The nanobody covered a surface made mostly of β-strands on the single-stranded DNA-binding protein of Adonisia turfae, where aromatic side chains lie among polar and charged ones. All structures and binding effects described here were computed, not measured.

Target: MIFNRQQGETIMANNNTVILTGNLGQAPDVFKDKNGKPFVRLSLATTDSYKPEGSDEWQDQDTVWHTCFAYREAARYAKSFKKGERVKILGKIAYQQTETLLEGEKRFFNNATITVRTIKDARLRKKLDTAEAE

Starting nanobody: QVQLVESGGGLVQPRGSLRLSCAASGFTVLSKWMSWYRQAPGKEREMVSTIFPGSGNTNYSDSVKGRFTISRDNAKNTVYLHMNSLKPEDTAVYYCNAFDPPRNPWGQGTQVTVSS

Predicted starting complex, target first:
């Protein structure tokens, strides 16, 4: 019924939420949708670190690369950032499976993307987090 | 090993047509954002067209919209740029690119020259 559509939208509003802090791997790319409205593609690199027990040195884990898209107001804000800048993103992750024929065999590829809800400068946050650890 | 090889460039008269090809190896063009860029002498490299992974939605710069068409053949792992109504200002080296940070592989380019 009518409530099912409204309930479905409400139930799924906050599913698959991610919070990521990292550095932009390149300048944001700007595209236009079918209606001529701009949207922005971001490449975000995240690297976690930990301090092993009994060690004075931090260890970096492998860098993870995320593909993010920003629309409407988030796009206007996102396109002002530059390569290498540190940002915090609140967004929603989604997966799309694609099928193709490669070397005569069916292959399936699963592509993860993040839709940005908010993007903020995070340079000060990294310094504060480090200072608090001391 | 990832490679992108462009072909199909050449000398053409104004209002002529060309089809550029970008043959990919080491990854599947369906899975990546594939783009054509061009660089005229003395100018910065600029995006011309992009085809989206999976869906095949397309995007064009204002300077080529309505004249150029990007397409993809997944079985041949190849991306095309169909260029119609060519103008002297379309003269450039055309490059194929995949969005695959941090590497973002590029081809070596193919020259398109539109005689005045």

Numbering is sequential along each chain, with no antibody scheme applied. Initially, the binder's W33 and CDR2 sat around target F31 and F39, its CDR3 lay across target Q26, R41, S43, W65 and T67, and part of CDR1 reached target T100 and F109. Each candidate was built on the incumbent, the best design so far.

## Candidate 1: F99→N

Swapped into the starting design, F99→N was predicted to impair binding severely. This CDR3 phenylalanine had rested against target Q26, R41, S43 and T67, and without it the binder could not be placed reliably. A small amide probably could not replace the ring's broad surface.

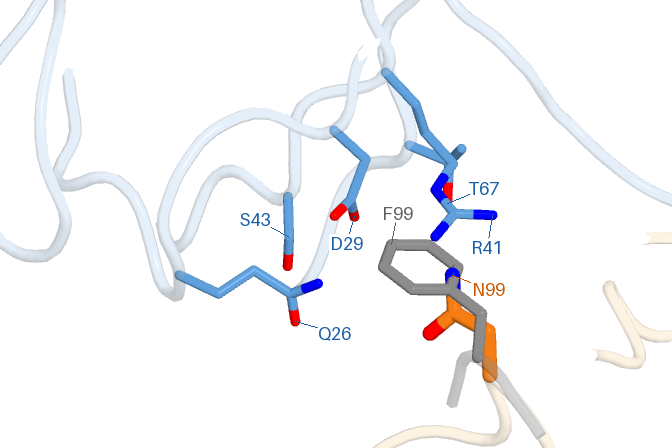
F99→N laid onto the earlier pose, with the old side chain gray, the new one orange, and target residues including Q26, R41 and S43 blue. Throughout, dashed lines are the polar contacts of just the one model drawn; the text goes by what most predictions agree on, which may be fewer bonds.

## Candidate 2: G54→S

G54→S was probably indistinguishable from the incumbent in modelled binding. In CDR2, glycine had only grazed target T98, whereas serine leaned on it and formed a hydrogen bond. That bond may merely have repaid the cost of displacing water. Glycine stayed.

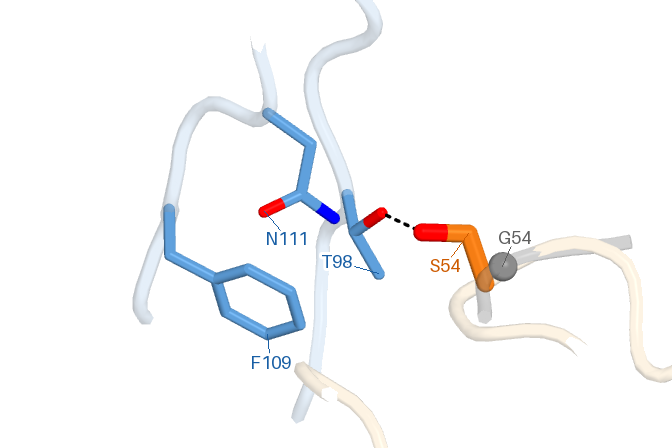
G54→S beside target T98, F109 and N111.

## Candidate 3: P102→R

Carrying P102→R, the binder was expected to attach more firmly, and the change was kept. Both CDR3 residues contacted target W65, but the backbone of binder D100 and P101 now hydrogen-bonded to target Q26 and S43, respectively. Binder M47 also met target D29. Replacing a rigid proline may have let the loop settle better.

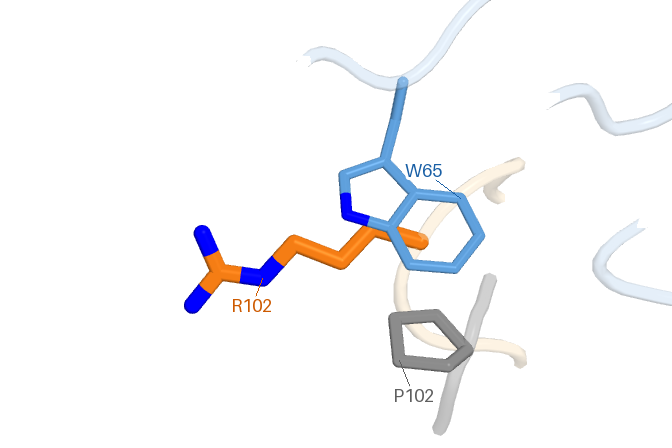
P102→R beside target W65.

## Candidate 4: S31→K

The S31→K variant's predicted affinity fell sharply. Serine in CDR1 had just brushed target T98, and lysine left no dependable binding arrangement. Its long, charged chain may have been hard to accommodate, though the contacts did not establish why.

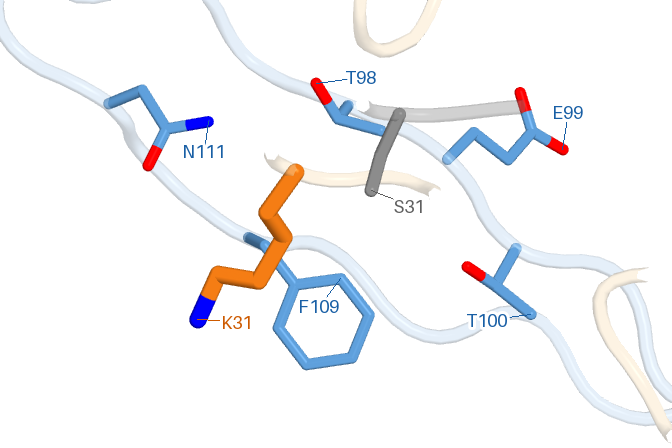
S31→K near target T98, T100 and F109.

## Candidate 5: P101→N + R102→L

P101→N + R102→L came out likely looser in the prediction. Proline had nestled against target S43, W65 and H66, with backbone hydrogen bonds to Q26 and S43, while arginine contacted W65. Both replacements only skimmed W65. The binder shifted, and its W33 left target F31, F39 and R41, with new contacts elsewhere failing to compensate. Neither change could be blamed alone.

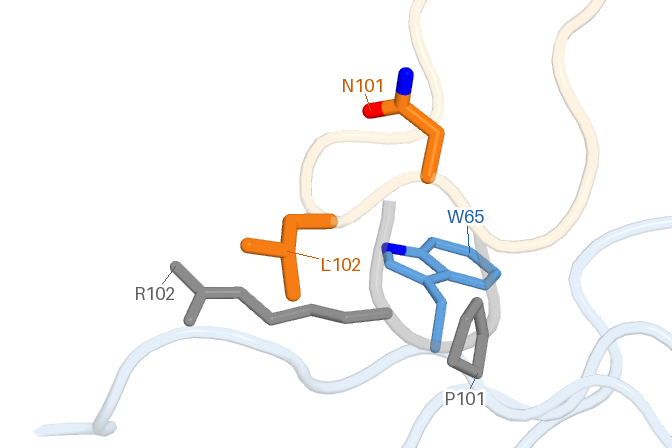
P101→N + R102→L near target W65, with the old binder laid onto the new pose.

## Candidate 6: S31→P + N104→Y

Introduced into the incumbent, S31→P + N104→Y greatly weakened computed binding. Binder S31 had lightly touched target T98, and N104 in CDR3 had hydrogen-bonded to target Q26. No trustworthy pose emerged, perhaps because proline distorted CDR1, tyrosine disrupted that bond, or both.

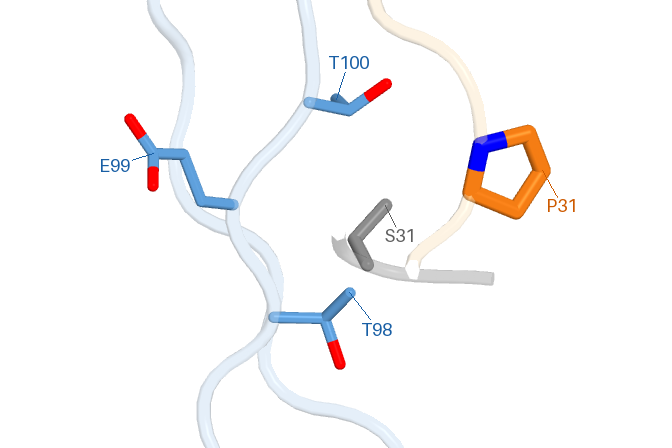
S31→P laid onto the earlier pose, near target T98, E99 and T100.

## Candidate 7: F99→T

F99→T registered as probably far looser in the model. The ring had covered target Q26, R41 and S43, and threonine, like asparagine, left the binder's placement uncertain. This again suggested that a small side chain could not fill the site.

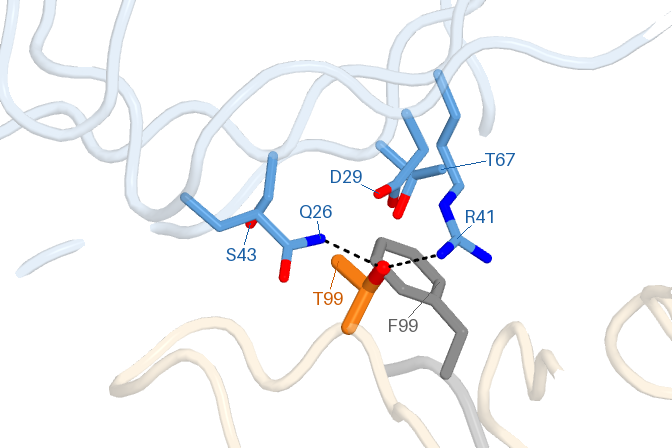
F99→T near target Q26, R41, S43 and T67.

## Candidate 8: F52→Y

With F52→Y, the binder was expected to hold much less firmly. Phenylalanine in CDR2 had lain against target F31 and F39, but tyrosine scarcely reached F39, and binder F99 lost target Q26. The added hydroxyl was plausibly a poor match for this aromatic patch.

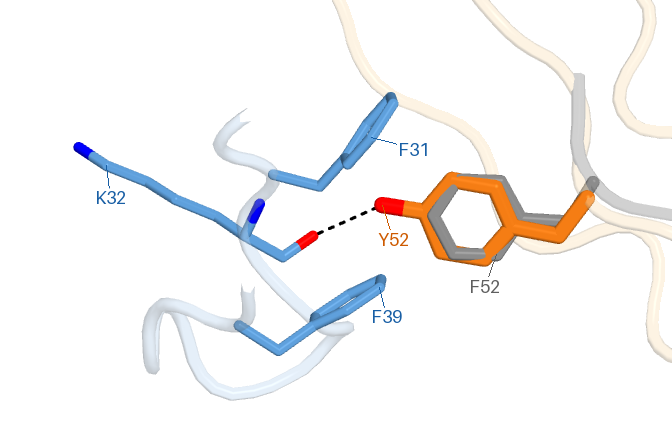
F52→Y near target F31, K32 and F39.

## Candidate 9: N57→H

Predicted affinity increased with N57→H, which joined the incumbent. Asparagine in CDR2 had made no consistent contact. Histidine rested against target D33 and K34 and hydrogen-bonded to the backbone of K32 and D33. Its ring, able to donate and accept hydrogen bonds, apparently suited this stretch of backbone.

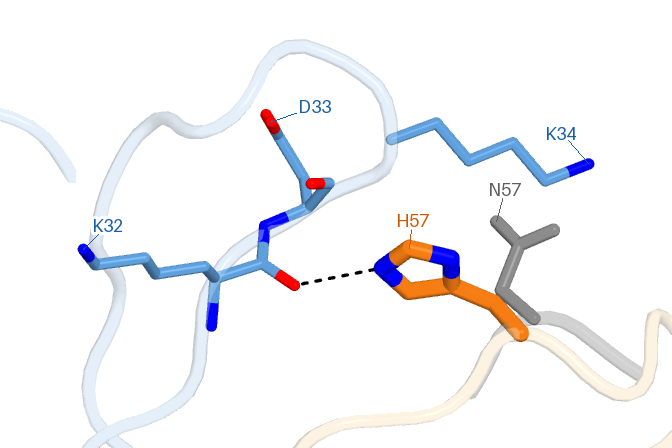
N57→H beside target K32, D33 and K34.

## Candidate 10: N59→S

For N59→S, the prediction pointed to looser binding. This CDR2 position retained its contact with target F31 and its hydrogen bond to the K32 backbone, but no longer fitted closely against K32. Serine was presumably too short to do all of that.

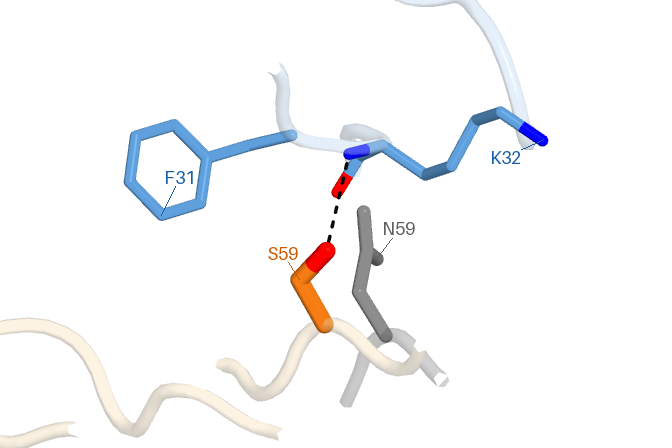
N59→S beside target F31 and K32.

## Candidate 11: H57→R

Placed in the incumbent, H57→R badly impaired modelled binding. Histidine's hydrogen bonds to target K32 and D33 disappeared, and arginine brought a positive charge near target K34. Repulsion probably compounded the loss.

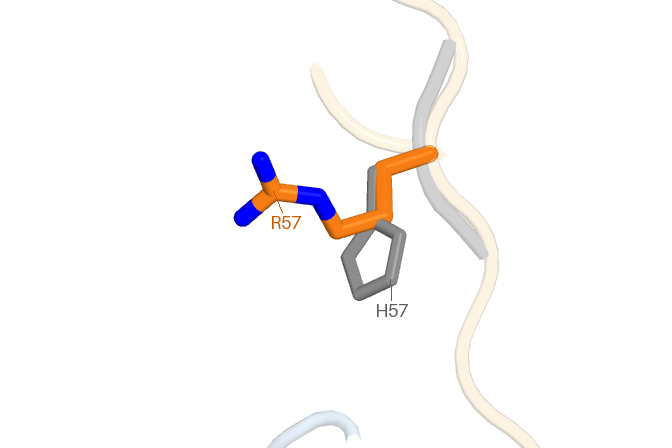
H57→R with the old binder laid onto the new pose and no target residue close enough to draw.

## Candidate 12: F52→I

F52→I was flagged by the prediction as probably much looser. Isoleucine kept neither of phenylalanine's contacts with target F31 and F39, and binder H57 lost its bond to target D33. Together with the tyrosine result, this suggested a need for a flat, wholly nonpolar ring.

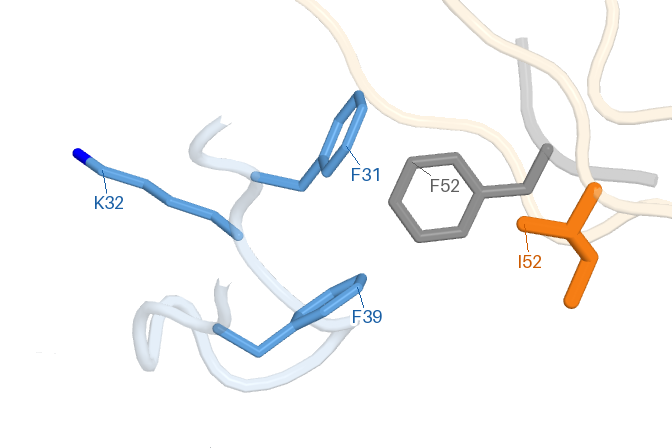
F52→I near target F31, K32 and F39.

## Candidate 13: T50→M

Carrying T50→M, the binder was predicted to attach less firmly. Threonine in CDR2 had touched target F31, and methionine reached F39 as well. However, the pose shifted, and although binder L30 and S31 gained contacts, W33 lost target F31, F39 and R41. The longer chain may have crowded out its tryptophan neighbor.

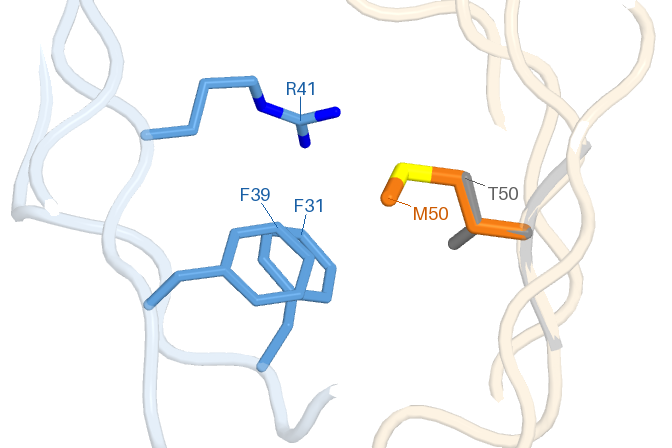
T50→M near target F31, F39 and R41, with the old binder laid onto the new pose.

## Candidate 14: G26→N + F99→I

Computed affinity dropped steeply with G26→N + F99→I. Binder G26 in CDR1 had no lasting contact, while F99 had lain against target R41 and T67. The variant could not be positioned convincingly. Losing the ring fitted the earlier results at 99, but the glycine change may also have mattered.

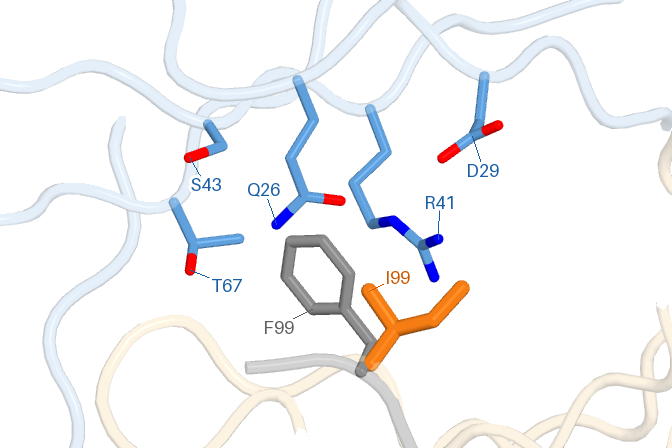
F99→I laid onto the earlier pose, near target Q26, R41 and T67.

## Candidate 15: N59→Y + P101→L

The forecast for N59→Y + P101→L was likely far looser binding. Tyrosine preserved asparagine's contacts with target F31 and K32. Leucine lost proline's hold on target S43 and H66 and only grazed W65. The binder moved, gaining hydrogen bonds elsewhere but pulling its W33 off target F31, F39 and R41. The resemblance to candidate 5 implicated the proline's removal without isolating it.

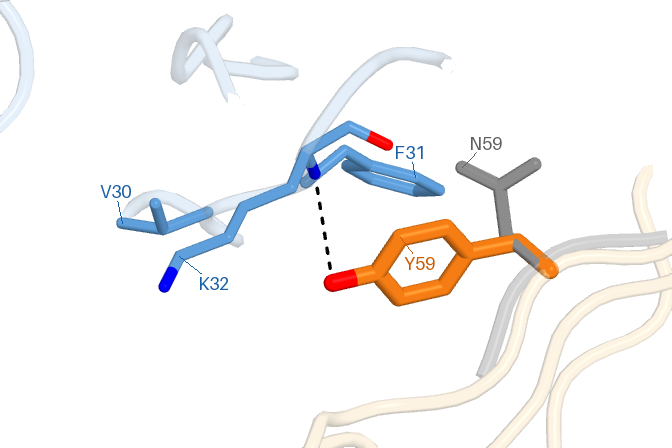
N59→Y near target V30, F31 and K32, with the old binder laid onto the new pose.

## Candidate 16: R102→I

Swapped into the incumbent, R102→I weakened predicted binding. Isoleucine still contacted target W65, but binder D100 and N104 lost their hydrogen bonds to target Q26, and P101 lost target H66. Arginine therefore seemed to support the surrounding loop in a way that simply removing proline did not explain.

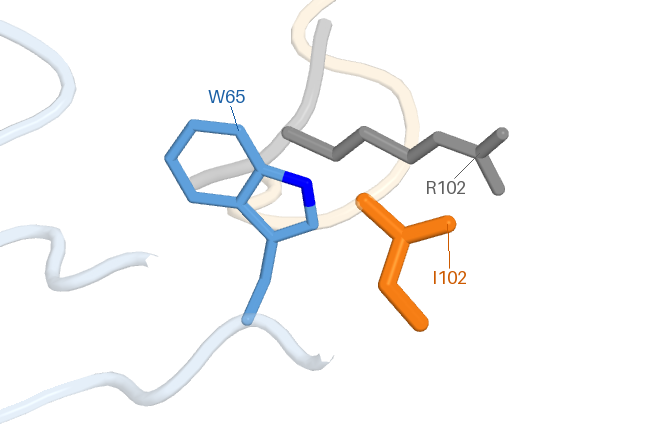
R102→I beside target W65.

## Candidate 17: G54→F + F99→W

G54→F + F99→W was modelled as probably tighter, and both changes were kept. Where glycine had made no stable contact, phenylalanine met target T98, F109 and N111. Tryptophan retained target R41 and T67, added Q26, L42 and S43, and hydrogen-bonded to Q26. Binder L30 and S31 also gained target T100 and F109, respectively. Both rings plausibly covered unused surface, but their contributions could not be separated.

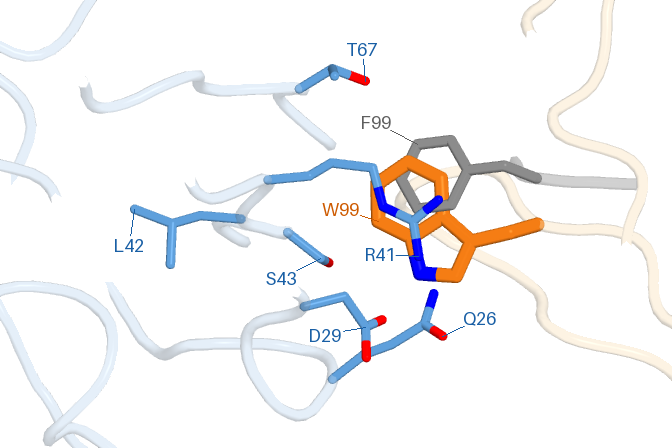
F99→W among target Q26, R41, L42, S43 and T67.

## The resulting design and what the target favors

Candidate 17 was the best overall, carrying G54→F + N57→H + F99→W + P102→R. It was predicted to bind far better than the start, with a confidently modelled interface.

Final nanobody: QVQLVESGGGLVQPRGSLRLSCAASGFTVLSKWMSWYRQAPGKEREMVSTIFPFSGHTNYSDSVKGRFTISRDNAKNTVYLHMNSLKPEDTAVYYCNAWDPRRNPWGQGTQVTVSS

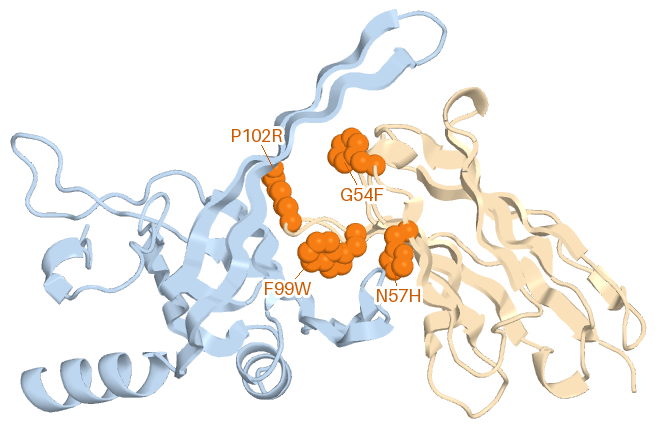
The final complex, with the target pale blue, the binder pale orange and side chains that differ from the start as orange spheres.

In CDR3, the predictions favored a large aromatic at 99 over target Q26, R41 and S43, followed by proline at 101 and arginine at 102 against target W65. Around target F31 and F39, they favored keeping binder W33 seated, with phenylalanine at 52 and compact threonine at 50. Histidine at 57 and asparagine at 59 supplied hydrogen bonds to the target backbone, while phenylalanine at 54 extended the interface toward target F109. The evidence for binder F54, W99 and P101 came only from paired changes.

The predictions disfavored small residues at 99, tyrosine or isoleucine at 52, isoleucine at 102, lysine at 31, and arginine at 57 beside target K34. Extra contacts did not improve predicted binding when they came with a shift that drew binder W33 away from the target's aromatic patch.